# Fitting a nanobody to a putative Loigolactobacillus transcription regulator

How does a binder cover exposed hydrophobic side chains while accommodating the amides and charges beside them? That is the problem at this site on a putative transcription regulator from Loigolactobacillus, where helices bearing phenylalanine and leucine adjoin acidic and basic residues.

Target sequence: MDNYTLGNSVSLKLLNDKWAGIIIANLDETPSDFMNLREKVHGLSTLNLFNEVSKLNQFNLLDLTEDRRIALTNSGSSFKNILSELNRWGNQHANLKLVAEY

Starting nanobody: EVQLQASGGGLVQAGGSLRLSCAASGSTFRILEMAWYRQSPGKERELVAKSLLRRIEYADSVKGRFTISNDAAKNTVDLQMNSLKPEDTAVYYCNADVLYERGGVVEWKNVWGQGTQVTVSS

The predicted pose of the binder on its target:
């Protein structure tokens, strides 16, 4: 199996989920209460937010504890850095006039 | 309101197997954690196995013999008990920590089910 092809498939699935990026952007490695995340993530019901958090936990990007707190794993923090680099690249190199029409 | 129903108990000879099932039902909810506890007469209720999302833990006394598994589509958690010993005789209870929605308000709730008797004869 080609590790390059498998790695890209996993990464692209995460990038295509806009809620994954929004949730990860609002977390770090310091544990914080799930309901605090609810207050930061808009446009998604609390129960659907829990579904997304559970999905990210299955990808090993975050941990959720018995006391209902969330923290990024090392993998989650690494992915957060990747998202930051993609955002920086898009702002610096993409044709923003095309994006502004949408 | 969320309710838990435990089933699958019974009488079995030492060395045998049983499968317990815990089904969650009720209003709109999501499950953070499901666990099996047991209580023998005159003793305190003790943790047997728990599943917090993908993290699974077992009591040392059952490790290697019991397996917990989830079915999120059915909102059930099962406990497969193999190589049963007389010391495993107890009332088994399921417990869940859930995120519960009622009237637009969402809150955490911890729920216990009714017990199911497991008796292991020598």
């Amino acid at each position: 199996m080609d590790n390059y092809t498998l790695g890209n498939s996993v990464s692209l699935k995460l990038l295509n989920d806009k809620w994954a990026g929004i949730i990860i952007a609002n977390l770090d490695e310091t544990p914080s209460d799930f309901m605090n995340l609810r207050e930061k993530v808009h446009g998604l019901s609390t129960l659907n937010l829990f579904n997304e958090v559970s999905k990210l936990n299955q990808f090993n990007l975050l941990d959720l504890t018995e006391d209902r707190r969330i923290a990024l794993t090392n993998s989650g923090s690494s992915f957060k850095n990747i998202l930051s680099e993609l955002n920086r690249w898009g702002n610096q190199h993409a044709n923003l006039k095309l994006v502004a029409e949408y | 309101e969320v309710q838990l129903q435990a089933s699958g108990g019974g009488l079995v000879q030492a060395g045998g197997s049983l499968r317990l099932s815990c089904a969650a039902s009720g209003s709109t909810f999501r499950i953070l954690e499901m666990a099996w506890y047991r209580q023998s007469p005159g003793k305190e209720r003790e943790l047997v196995a728990k599943s917090l999302l993908r993290r699974i833990e077992y009591a040392d006394s059952v490790k290697g013999r019991f397996t917990i598994s989830n079915d999120a589509a059915k909102n059930t958690v099962d406990l497969q008990m193999n190589s049963l010993k007389p010391e495993d005789t107890a009332v088994y209870y399921c417990n869940a920590d859930v995120l519960y929605e009622r009237g637009g308000v969402v809150e955490w709730k911890n729920v216990w089910g009714q017990g199911t008797q497991v008796t292991v004869s020598s």

All structures and binding outcomes here are computed predictions, with no assay behind them. Numbering runs sequentially along each chain. Every replacement is in the nanobody, and each mutant is compared with the parent sequence, the best design so far.

## Val105Pro

Q: Val105 in CDR3 makes no lasting target contact. Is binding impaired by Val105Pro?

A: No, predicted binding is preserved. Proline makes no lasting contact either, and the parent sequence stays.

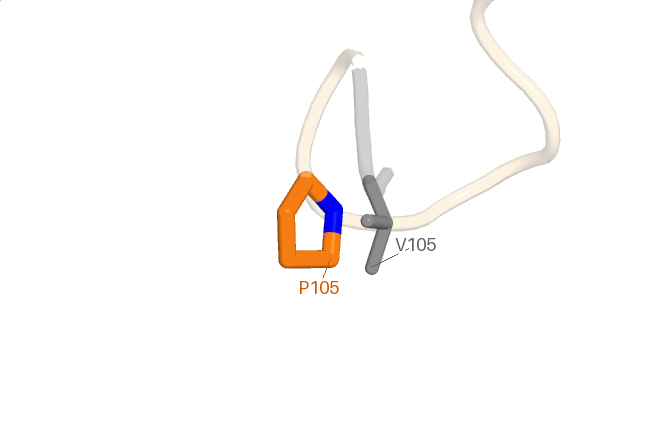
Val105Pro has no target residue near enough to draw; close-ups show old side chains gray, new ones orange and target residues blue. The close-ups each come from a single predicted structure, whose polar contacts are dashed; a bond that most other predictions lack is treated as absent in the text.

## Leu53Glu and Glu101Arg

Q: Leu53 in CDR2 rests against the target's Ser54, Asn57 and Leu64, and Glu101 in CDR3 against its Leu47. What do Leu53Glu and Glu101Arg do to the interaction?

A: They loosen it in the prediction, leaving no reliable pose. Either a charge beside the target's Leu64 or the charge reversal at 101 could be responsible.

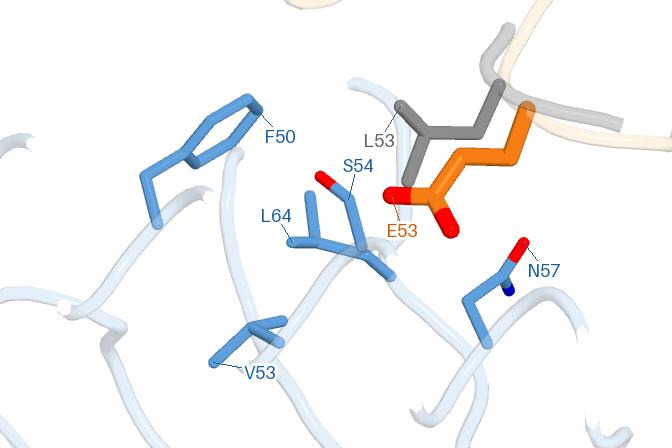
Leu53Glu, overlaid on the parent's pose, near the target's Ser54, Asn57 and Leu64.

## Tyr100Glu and Glu101Asp

Q: In CDR3, Tyr100 has no steady partner, while Glu101 meets the target's Leu47. Does the Tyr100Glu, Glu101Asp mutant enhance binding?

A: Yes, it enhances predicted binding and becomes the parent sequence. Glu100 finds no steady partner, Asp101 keeps the same contact, and the binder's Arg54 adds a hydrogen bond to the target's Asn57. Neither replacement can be credited alone.

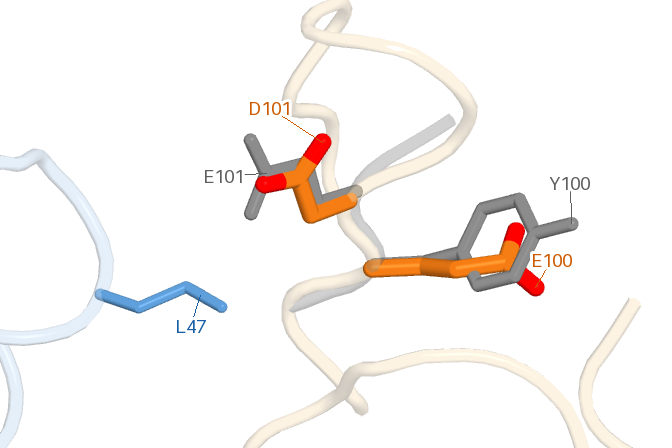
Tyr100Glu and Glu101Asp with the target's Leu47.

## Leu32Phe and Arg54Leu

Q: Leu32 in CDR1 touches the target's Phe50 and Leu64. Arg54 in CDR2 hydrogen-bonds to the target's Asn57 and Asn60 and pairs with its Asp63. Do Leu32Phe and Arg54Leu improve on the parent sequence?

A: No, predicted binding declines sharply, and the pose becomes uncertain. Leucine cannot supply arginine's polar bonds, and phenylalanine may crowd its neighbors.

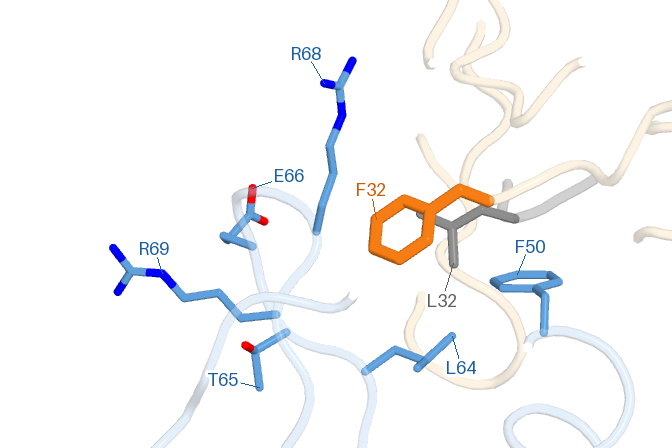
Leu32Phe near the target's Phe50, Leu64 and Glu66.

## Leu52Met

Q: Leu52 in CDR2 lies against the target's Glu66. Is binding impaired by Leu52Met?

A: Yes, the model finds it impaired, although methionine reaches the target's Leu64 and Thr65 as well as Glu66. Immobilizing a more flexible side chain may cost more than those contacts repay.

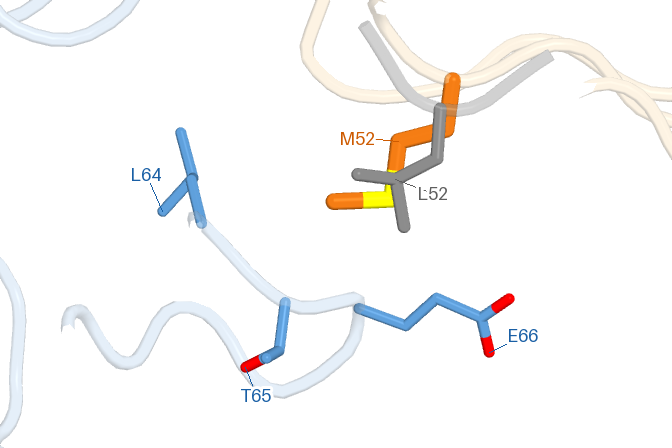
Leu52Met beside the target's Leu64, Thr65 and Glu66.

## Arg55Ile and Glu107Tyr

Q: Arg55 in CDR2 hydrogen-bonds to the backbone of the target's Leu64, while Glu107 in CDR3 has no steady contact. How do Arg55Ile and Glu107Tyr affect the interaction?

A: They are predicted to loosen it greatly, and no dependable pose emerges. Losing that hydrogen bond is a plausible cause, though Tyr107 may contribute.

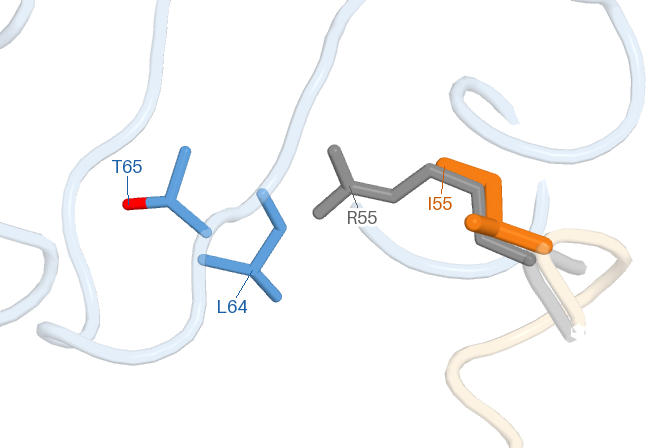
Arg55Ile, overlaid on the parent's pose, with the target's Leu64 and Thr65.

## Leu99Gly

Q: Leu99 in CDR3 nestles among the target's Phe34, Leu47 and Phe50. Does Leu99Gly enhance binding?

A: No, it greatly reduces predicted binding, and the model cannot settle on a pose. Glycine probably leaves this hydrophobic patch unfilled and makes the loop floppier.

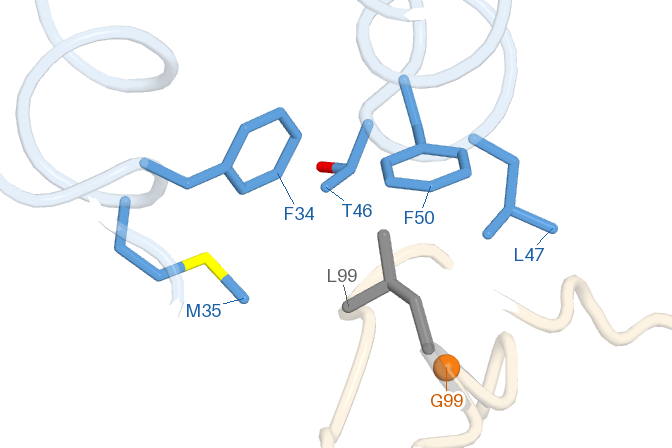
Leu99Gly, overlaid on the parent's pose, facing the target's Phe34, Leu47 and Phe50.

## Lys109Tyr

Q: Lys109 in CDR3 only grazes the target's Arg68. Compared with the parent sequence, does Lys109Tyr improve binding?

A: No, computed binding declines and the pose is in doubt. So faint an original contact does not explain the loss.

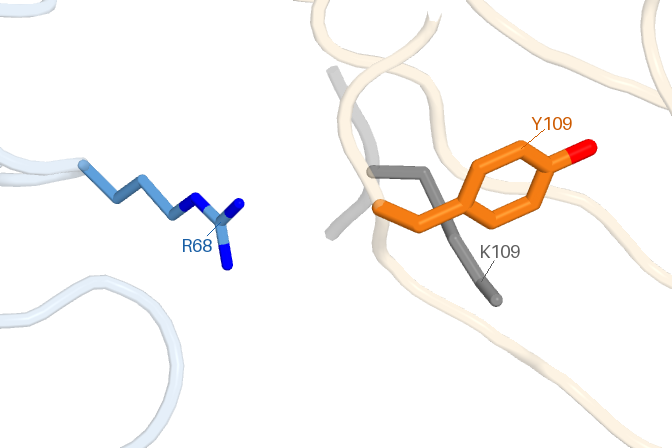
Lys109Tyr near the target's Arg68.

## Arg54Tyr and Leu99Phe

Q: Arg54 bonds to the target's Asn57, Asn60 and Asp63, and Leu99 sits among its Phe34, Leu47 and Phe50. Is binding impaired by Arg54Tyr with Leu99Phe?

A: Yes, severely in the prediction, with no trustworthy pose. Tyrosine cannot form the salt bridge, and phenylalanine may be too bulky for leucine's place.

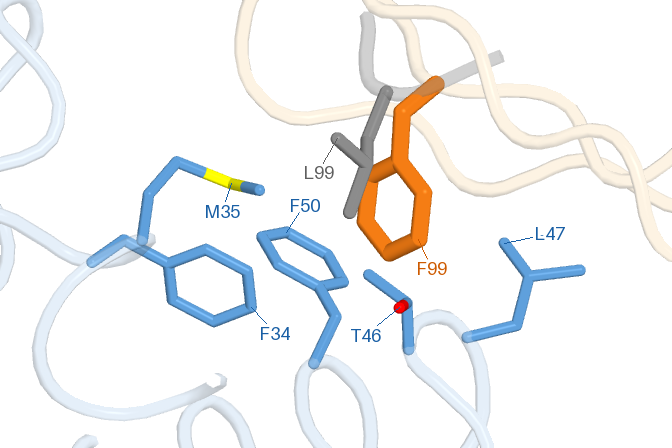
Leu99Phe among the target's Phe34, Leu47 and Phe50.

## Thr28Ala and Asp97Asn

Q: Thr28 in CDR1 touches the target's Leu47, and Asp97 in CDR3 forms a salt bridge with its Arg68. What do Thr28Ala and Asp97Asn do to the interaction?

A: They tighten the predicted interaction considerably, giving a new parent sequence. Both new residues merely brush their partners, and the binder's Arg54 loses a hydrogen bond to the target's Asn57. The contacts do not account for the gain.

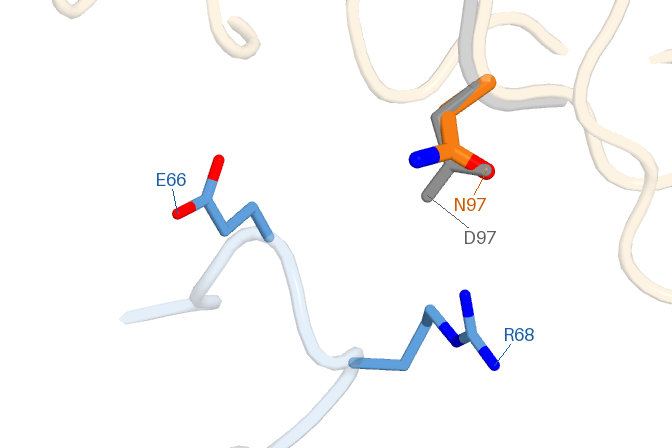
Asp97Asn near the target's Glu66 and Arg68.

## Asp101Asn

Q: Asp101 lies against the target's Leu47. Does Asp101Asn enhance binding?

A: No, it reduces predicted binding steeply, and the pose becomes unreliable. Asparagine is nearly the same size, so the negative charge seems to matter, though contact with a leucine does not explain why.

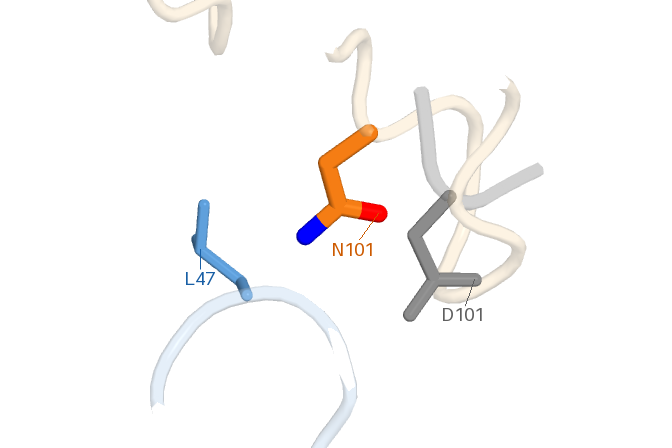
Asp101Asn beside the target's Leu47.

## Glu33Tyr

Q: Glu33 in CDR1 sits close to the target's Glu66, another acid. Does Glu33Tyr improve on the parent sequence?

A: Yes, predicted binding improves, and the replacement is kept. Tyrosine lies against that glutamate, and the binder's Arg54 gains contact with the target's Asn60. A neutral ring likely relieves repulsion while adding contact surface.

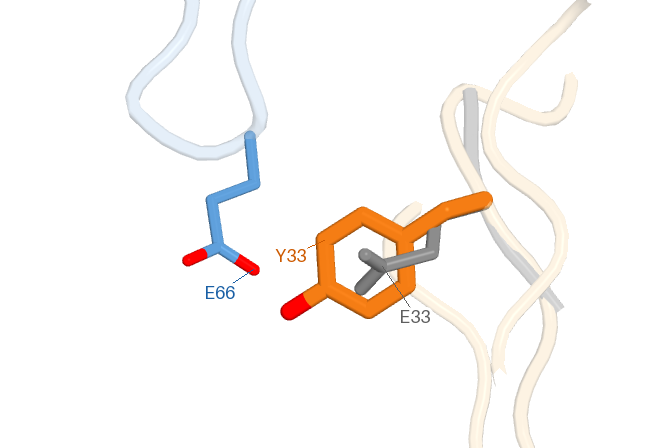
Glu33Tyr beside the target's Glu66.

## Ala28Ile and Leu52Ile

Q: Ala28 skims the target's Leu47, and Leu52 meets its Glu66. Is binding impaired by Ala28Ile with Leu52Ile?

A: Yes, it is predicted to be badly impaired. Both isoleucines keep the old contacts, but the binder's Arg54 loses the target's Asn60, and the binder's Leu99 loses the target's Phe34. Branching near the backbone at either position may shift the loops.

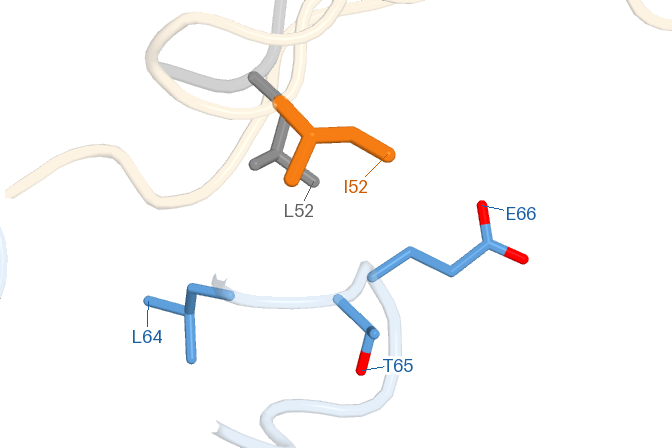
Leu52Ile near the target's Leu64, Thr65 and Glu66.

## Ile31Leu and Trp108Asp

Q: Ile31 in CDR1 grazes the target's Phe50, while Trp108 in CDR3 spans its Phe34, Met35, Phe50 and Arg68. How do Ile31Leu and Trp108Asp change the interaction?

A: They loosen it drastically in the model, leaving no convincing pose. Trading a broad ring for a small acid on a hydrophobic surface is the likelier cause, though it is not tested alone.

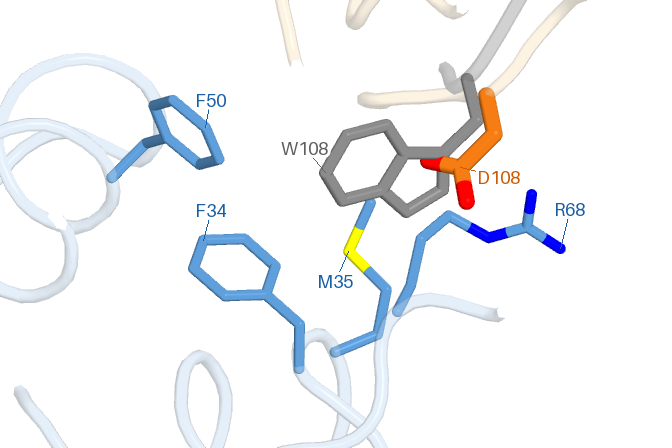
Trp108Asp, overlaid on the parent's pose, with the target's Phe34, Met35, Phe50 and Arg68.

## Leu32Ile and Trp108Gln

Q: Leu32 contacts the target's Phe50, Leu64 and Glu66, and Trp108 covers its Phe34, Met35, Phe50 and Arg68. Does the Leu32Ile, Trp108Gln mutant enhance binding?

A: No, it reduces predicted binding. Ile32 retains only the target's Phe50, and Gln108 trades the ring's contacts for a hydrogen bond to the backbone of the target's Glu66. CDR2 gains contacts, but the binder's Leu99 loses the target's Leu47. The gains apparently cannot replace the lost hydrophobic cover.

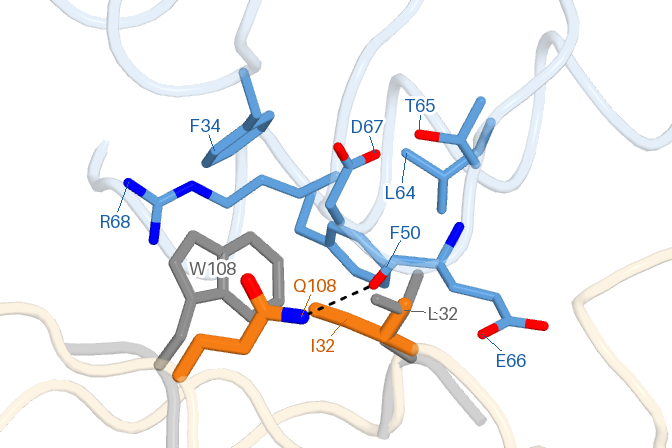
Leu32Ile and Trp108Gln near the target's Phe34, Phe50, Leu64, Glu66 and Arg68.

## Asn97Asp

Q: Asn97 lightly touches the target's Arg68. Against the parent sequence, does Asn97Asp improve binding?

A: Yes, computed binding improves, and the replacement is kept. The salt bridge to that arginine returns, although the binder's Lys50 loses its own to the target's Glu66. This hints that Thr28Ala drove the earlier paired gain, but Tyr33 has since changed the context.

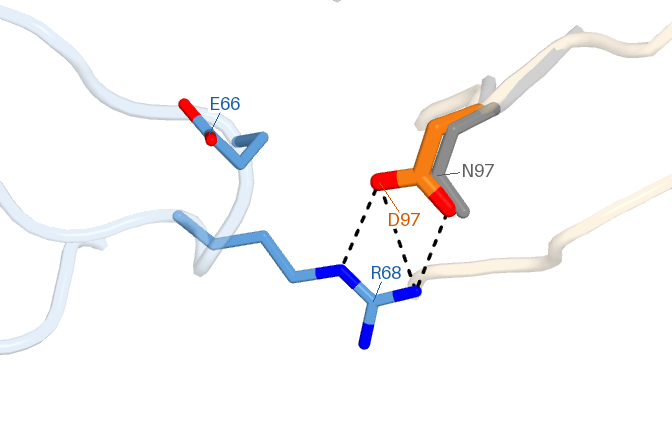
Asn97Asp near the target's Glu66 and Arg68.

## What this target wants

The best design carries Thr28Ala, Glu33Tyr, Tyr100Glu and Glu101Asp. It is predicted to bind far better than the starting nanobody, with a confidently modelled interface.

Final nanobody: EVQLQASGGGLVQAGGSLRLSCAASGSAFRILYMAWYRQSPGKERELVAKSLLRRIEYADSVKGRFTISNDAAKNTVDLQMNSLKPEDTAVYYCNADVLEDRGGVVEWKNVWGQGTQVTVSS

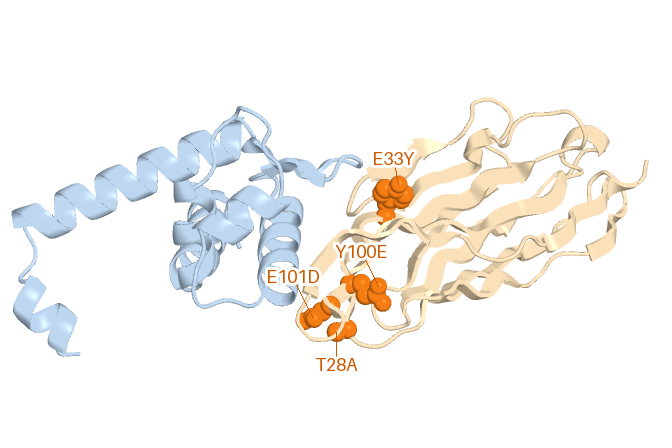
The final complex, with the target pale blue, the binder pale orange and side chains that differ from the start as orange spheres.

The predictions favor hydrophobic cover from the binder's Leu32, Leu99 and Trp108 around the target's Phe50, with Leu52 and Leu53 along its Leu64-to-Glu66 stretch. Around this core, the binder's Arg54 bonds to the target's Asn57, Asn60 and Asp63, its Arg55 to the target's Leu64 backbone, and its Arg30, never varied, to the target's Asn51.

They also favor neutral tyrosine at binder position 33 facing the target's Glu66, aspartate at 97 facing its Arg68, an acid at 101 and, less certainly, a small residue at 28. They argue against glycine at 99, methionine at 52 and tyrosine at 109. On the evidence of paired replacements only, they also discourage polar residues at 108 and giving up the CDR2 arginines.